The target is the cytochrome c oxidase copper chaperone from Naegleria. The site on it is mostly helical, with hydrophobic side chains interspersed among lysines and acidic residues.

Target sequence: MSCETIKSLLSECQQNNADDVSKCKWAEKALQLCTKQTTLENELSLIEKSLSEAPRTPAKKICCSCPDIKKIRDSCLITNGEDNAECKYLITAYRLCLRDVGFSREQANL

The starting design was an 86-residue, three-helix minibinder: MKTEEEKKEEKRKEKRKLMVEVAAEFLELMKTAKKLGESSSLRSIALALFLELLLEMEKGEADPDDIEDPMEFFKLLKKAVEKKHQ

The predicted pose of the binder on its target:
């Protein structure tokens, strides 16, 4: 039942993009996930481990860094609460932005 | 002539900007699905796809088209959810 919407989107994508199947990559991934359960906690752990680069000197203080993704994270938390599993992905995106601008792993975990 | 580090920083800035756009579209999909009572399993699939995008971007292998394609897919999924619940 829940996979029918994704199967329809994949089929439509393949018909519209027969000459470039790479355009249907995300629909294919969605179908695989729909038919198989994937543990999201393991994938989040892989992202955190991949952030092993040494810190750099950020241009701004942490409170002033990554404001756009911070607003998106905050909007999710206001709507759904701090413990909402869906918002953990936006929290991770914010942490990745902080790491990308040069903050350490410890600093980004505020 | 730009140094190697300056080229890396420009790529990071471009990825961060595109990541903001994808995150905004992801949030809009999640809000729409919740408002229309779409099942938690569809929302879990959207979460997993967003995570896979984050992994690709962290590895430094994503190009702009790799970021724009999932954004378009989230838009199409949102339309399909809206159509399903008309």
């Amino acid at each position: 039942m829940s996979c029918e919407t994704i199967k329809s989107l994949l089929s439509e994508c393949q018909q519209n993009n027969a000459d470039d199947v790479s355009k249907c990559k995300w629909a294919e991934k969605a179908l695989q996930l729909c038919t198989k359960q994937t543990t999201l906690e393991n994938e989040l752990s892989l992202i955190e481990k991949s952030l092993s680069e040494a810190p750099r000197t950020p241009a701004k203080k942490i409170c002033c860094s990554c404001p756009d993704i911070k607003k998106i994270r905050d909007s999710c938390l206001i709507t759904n609460g701090e413990d909402n599993a869906e918002c953990k992905y936006l929290i991770t995106a914010y942490r990745l932005c902080l790491r990308d601008v040069g903050f350490s792993r410890e600093q980004a975990n505020l | 002539m730009k140094t190697e580090e300056e080229k890396k920083e420009e790529k990071r800035k471009e990825k961060r900007k595109l990541m903001v756009e994808v995150a905004a579209e992801f949030l809009e999909l999640m809000k729409t699905a919740k408002k229309l009572g779409e099942s938690s399993s569809l929302r879990s699939i959207a979460l997993a796809l967003f995570l896979e995008l984050l992994l690709e971007m962290e590895k430094g292998e994503a190009d702009p088209d790799d970021i724009e394609d999932p954004m378009e897919f989230f838009k199409l999924l949102k339309k399909a959810v809206e159509k399903k619940h008309q």

At the start, binder helix 1 lay against target Ile72, Leu90 and Asp100, helix 2 ran between target Leu33 and Tyr89, and helix 3 covered target Leu9 and Trp26. All structures and outcomes here came from computational prediction, not from an assay. Every mutation was made in the binder, on the running best.

## Mutant 1: D69N

After D69N, the binder showed a predicted gain in affinity over the starting design. Asp69, in helix 3, had only grazed target Lys23 and Trp26, whereas asparagine settled against Lys23. Binder Glu52 also picked up target Trp26 and was no longer close to target Glu43, which may have eased charge repulsion. D69N was carried forward.

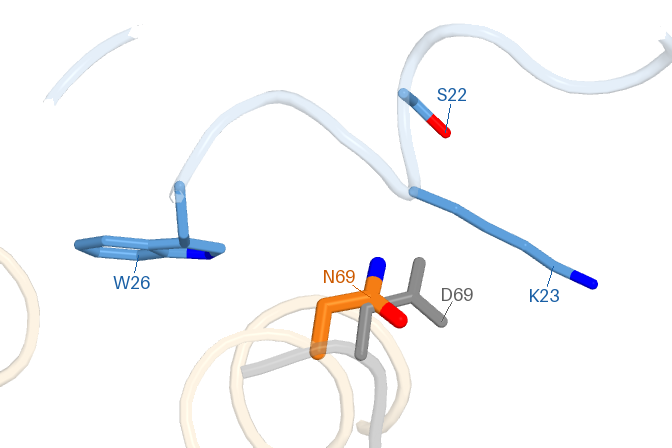
D69N near target Ser22, Lys23 and Trp26, with the old side chain gray, the new one orange and target residues blue. Each close-up shows one of several predicted models, with close polar atoms joined by dashes; only those that persist from model to model count as bonds in the text.

## Mutant 2: N69S

For predicted binding, N69S was harmful. The shorter serine gave up target Lys23 and only brushed Trp26, while binder Glu52 again sat near target Glu43. Of the three residues seen here, only asparagine packed against that lysine, which may explain its advantage. Asn69 stayed.

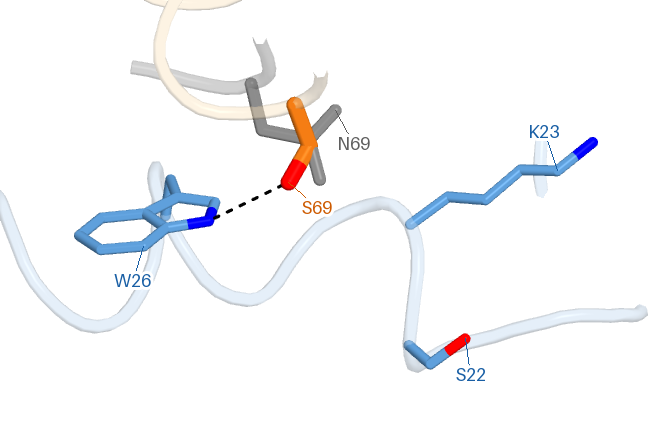
N69S near target Ser22, Lys23 and Trp26.

## Mutant 3: S44M

The S44M mutant's modelled engagement with the target faded. Ser44, in helix 2, had hardly reached target Leu40, and methionine rested on it. However, binder Leu77 lost target Leu9, and binder Glu52 left target Trp26 and neared Glu43. The added bulk may have unsettled packing elsewhere, and it was not kept.

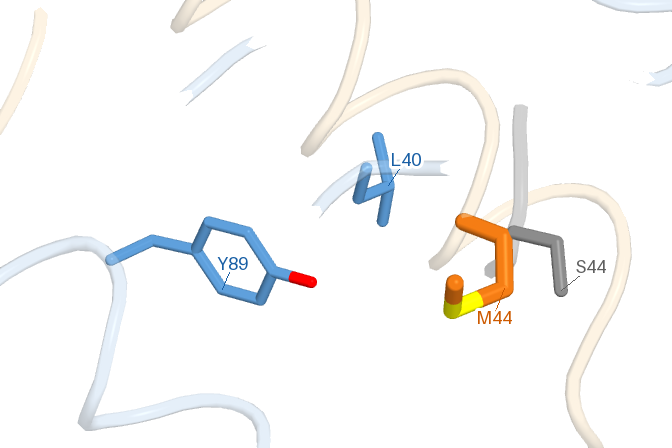
S44M with target Leu40 and Tyr89.

## Mutant 4: R43K and L77D

With R43K and L77D, computed affinity was far lower than that of the running best. Lys43 formed a salt bridge with target Glu86, which Arg43 had only skimmed in the preceding best model. Asp77 still lay on target Leu9, putting a carboxylate where two leucines had met. The pose shifted, and binder Ile45 lost target Leu33 and Cys34. Burying charge is a plausible cost, but neither mutation was tested alone. Both were dropped.

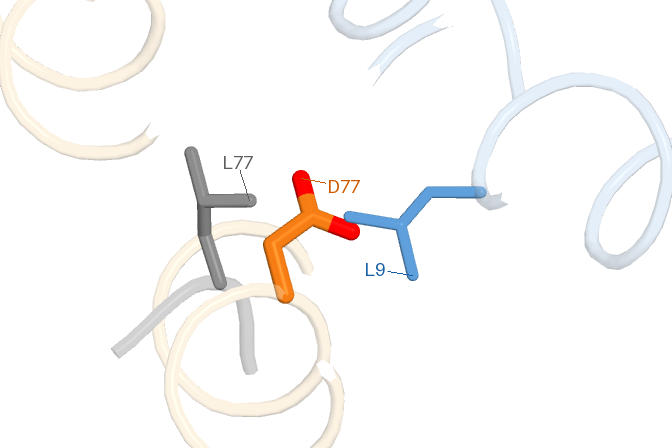
L77D beside target Leu9, with the old binder laid onto the new pose.

## Mutant 5: L55V and P70L

After L55V and P70L, the binder showed a large predicted gain in affinity. Both positions kept their partners: Val55 in helix 2 sat on target Ile47, and Leu70 in helix 3 on target Trp26. Binder Leu51 added target Asn42 and binder Glu52 packed against target Lys29, while binder Glu56 came off the tryptophan.

Leucine may cover an indole ring better than proline, and the smaller valine may let helix 2 settle closer, but the credit could not be divided. Both joined D69N in the running best.

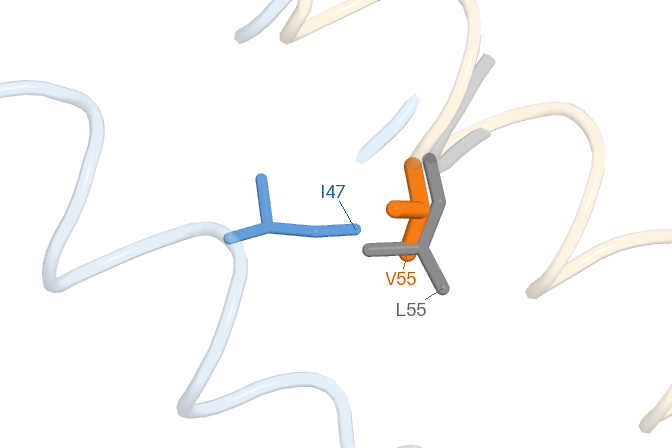
L55V against target Ile47.

## Mutant 6: L47R

For predicted binding, L47R was inconsequential. Like leucine, arginine at this helix 2 position lay against target Glu86 and Tyr89, and it added salt bridges to target Glu41 and Glu86. Its long stem probably stood in for leucine, while the ion pairs may only have repaid the cost of shedding water. Leu47 stayed.

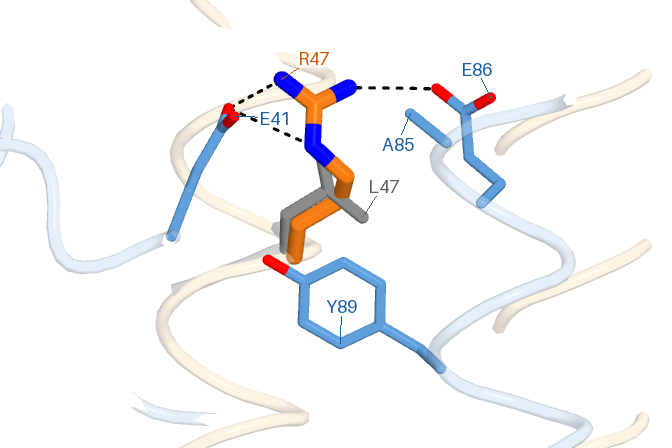
L47R among target Glu41, Ala85, Glu86 and Tyr89.

## Mutant 7: A24Q

The A24Q mutant's modelled engagement remained about steady. Both alanine and glutamine made only glancing contact with target Ile72, suggesting that this helix 1 position was peripheral. A new hydrogen bond from binder Glu58 to the backbone of target Leu51 brought no evident benefit, and the mutation was not kept.

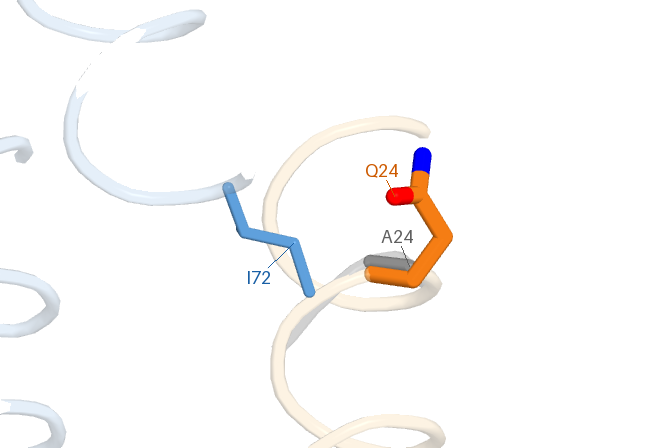
A24Q beside target Ile72.

## Mutant 8: L47R and E72D

With L47R and E72D, computed affinity seemed the same as that of the running best. Arg47 again preserved the packing on target Glu86 and Tyr89 and paired with the Glu86 charge. Binder position 72, in helix 3, had no lasting target contact as either acid, which fits the unchanged result. Neither was adopted.

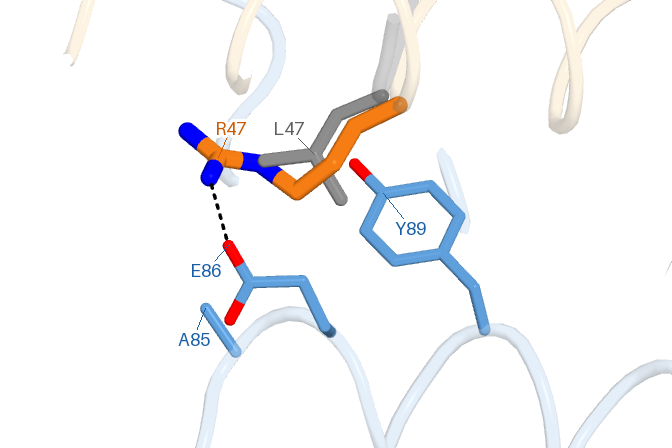
L47R with target Ala85, Glu86 and Tyr89.

## Mutant 9: R43G

After R43G, the binder showed a predicted loss in affinity. In the running best, Arg43 formed a salt bridge with target Glu86, and glycine offered nothing in its place. Binder Arg16 also lost its packing on target Cys97, Asp100 and Val101. The missing ion pair and glycine's tendency to loosen helices could both have contributed. Arg43 stayed.

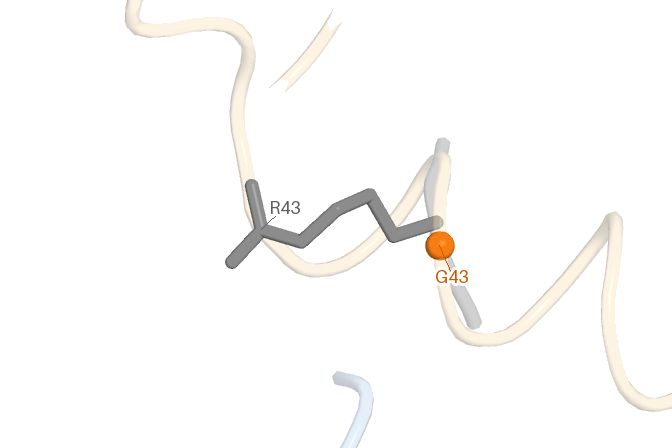
R43G, with the old binder laid onto the new pose and no target residue close enough to draw.

## Mutant 10: S44A and M57Y

For predicted binding, S44A with M57Y was very harmful. Ala44 met target Thr39 and Leu40, where serine had no stable contact. Met57 had just brushed target Leu96, whereas tyrosine packed and hydrogen-bonded with target Asp68. The pose shifted, and binder Arg16 lost packing on target Cys97 and Asp100. Either helix 2 mutation might have displaced the binder, and both were discarded.

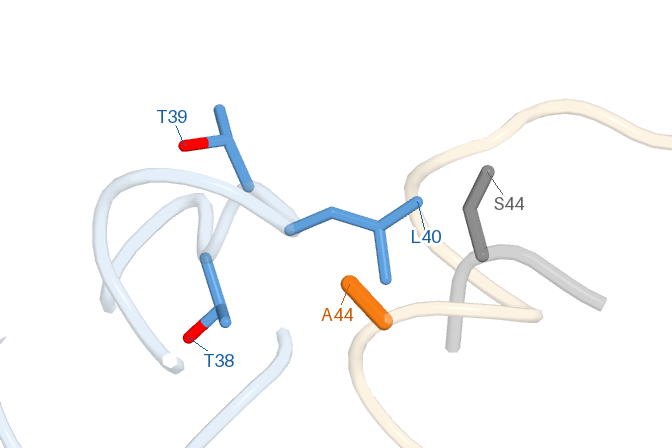
S44A near target Thr38, Thr39 and Leu40.

## Mutant 11: F73R

The F73R mutant's modelled engagement faded sharply. From helix 3, Phe73 had filled a hydrophobic patch formed by target Leu9, Trp26, Ala27 and Ala30. Arginine retained only the tryptophan, presumably because a flexible, charged side chain cannot cover a nonpolar surface as a flat ring does. Phe73 stayed.

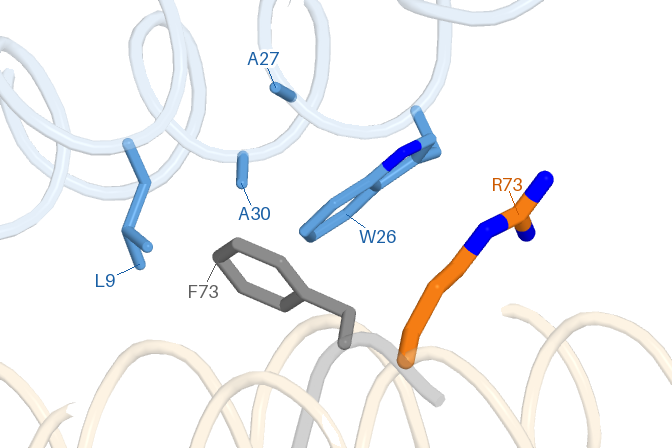
F73R with target Leu9, Trp26, Ala27 and Ala30.

## Mutant 12: M30R and K31Q

With M30R and K31Q, both in helix 1, computed affinity was far lower. Met30 had rested on target Glu86, but arginine found no steady partner despite its complementary charge. Gln31 lost only lysine's faint touch on target Ser75. That made position 30 the likelier cause, though this pair could not prove it. Both were dropped.

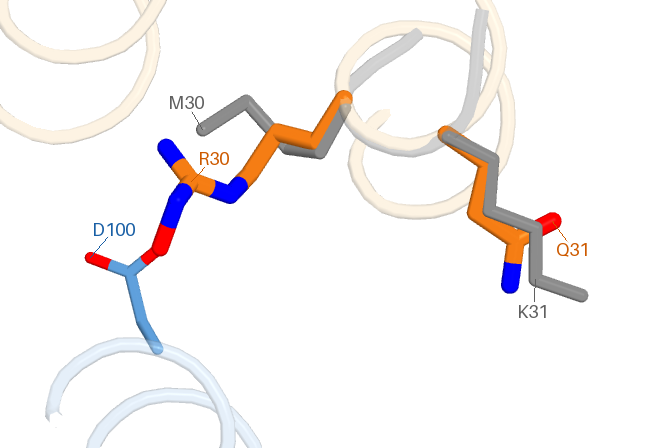
M30R and K31Q with target Asp100, the old binder laid onto the new pose.

## Mutant 13: V20M and F73D

After V20M and F73D, the binder showed a large predicted loss in affinity. Met20, in helix 1, kept target Asp68 and Ile72 but lost Ile69. Asp73 abandoned the phenylalanine's hydrophobic patch and merely grazed target Trp26 and Lys29. The echo of F73R pointed to the missing ring, although V20M may have added to the damage. Neither was kept.

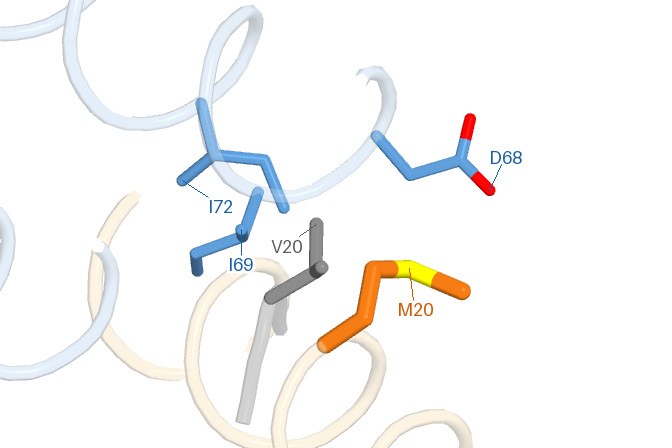
V20M against target Asp68, Ile69 and Ile72.

## Mutant 14: E52D

For predicted binding, E52D made little difference. The shorter acid in helix 2 kept both the contact with target Trp26 and the salt bridge to Lys29, trading packing on that lysine for a hydrogen bond to target Asn42. Either length apparently placed the charge adequately. Glu52 stayed.

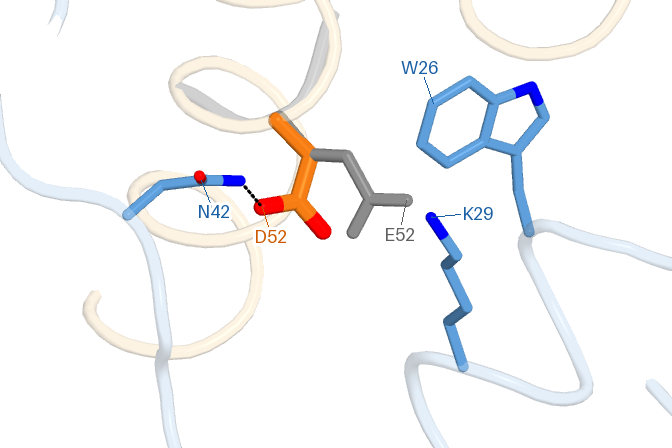
E52D with target Trp26, Lys29 and Asn42.

## Mutant 15: R16L

The R16L mutant's modelled engagement fell steeply. Arg16, in helix 1, had lain across target Cys97, Asp100 and Val101 and formed a salt bridge with Asp100. Leucine, shorter and uncharged, only skimmed target Asp68 and Lys71. The pose shifted, and binder Val20 lost target Asp68 and Ile69, suggesting that the arginine anchored this helix. Arg16 was retained.

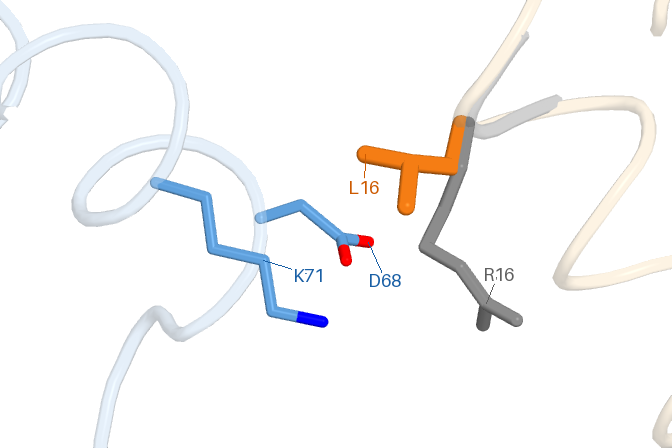
R16L near target Asp68 and Lys71, with the old binder laid onto the new pose.

## Mutant 16: V20L and L42H

With V20L and L42H, computed affinity was far below that of the running best. Valine had contacted target Asp68, Ile69 and Ile72, but leucine kept only Ile72. In helix 2, His42 lay on target Thr5 and Ile6 instead of Met1. Binder Arg16 also lost packing on target Asp100. Both larger residues tried at position 20 lost target Ile69, hinting at a poor fit, but neither was isolated. The pair was discarded.

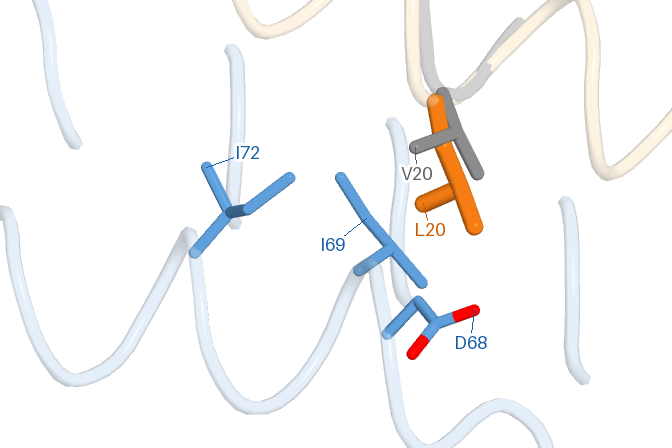
V20L against target Asp68, Ile69 and Ile72.

## Mutant 17: M30K

After M30K, the binder showed a large predicted loss in affinity. Lysine kept methionine's contact with target Glu86 and even added a salt bridge, so the local contacts did not explain the drop. Along helix 1, however, binder Arg16, Ala23 and Leu27 lost packing on target Asp100, Ile72 and Cys76, respectively. As with the mutant containing M30R, a positive charge here may have seated less well than methionine. Met30 stayed.

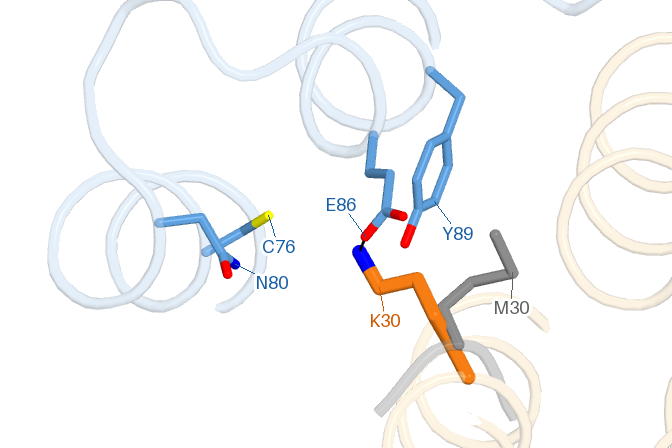
M30K among target Cys76, Asn80, Glu86 and Tyr89.

## The overall best and what the target wants

The overall best was mutant 5, carrying L55V, D69N and P70L. It was predicted to bind far better than the start, with a confidently modelled interface.

Final sequence: MKTEEEKKEEKRKEKRKLMVEVAAEFLELMKTAKKLGESSSLRSIALALFLELLVEMEKGEADPDDIENLMEFFKLLKKAVEKKHQ

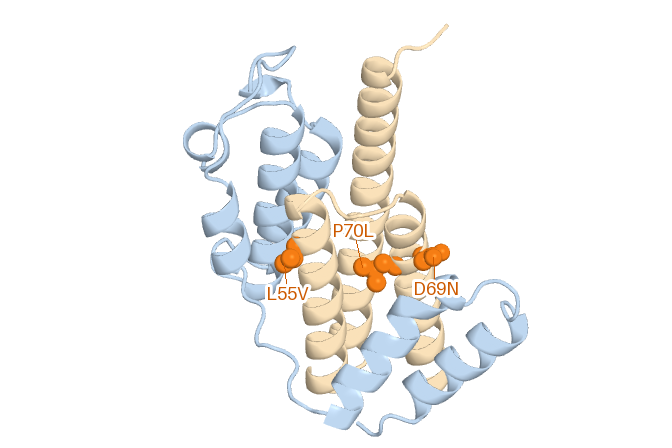
The final complex, with the target pale blue, the binder pale orange and the side chains changed by L55V, D69N and P70L as orange spheres.

On binder helix 1, the predictions favored Arg16 reaching target Asp100 and an uncharged Met30 against target Glu86, with weaker evidence for a compact Val20 beside target Ile69. On helix 2, they favored Arg43 paired with target Glu86 and serine over methionine at position 44. On helix 3, they favored an aromatic Phe73 on the patch around target Leu9 and Trp26, and Asn69 against target Lys23. Hydrophobic Val55 and Leu70, on target Ile47 and Trp26, were favored as a pair.

The binder tolerated glutamine at position 24, arginine at 47 and aspartate at 52 or 72. The predictions argued against putting charge at binder positions 30, 73 and possibly 77, or stripping it from 16 and 43. An extra salt bridge or contact was no guarantee of improvement, especially when established packing was lost elsewhere.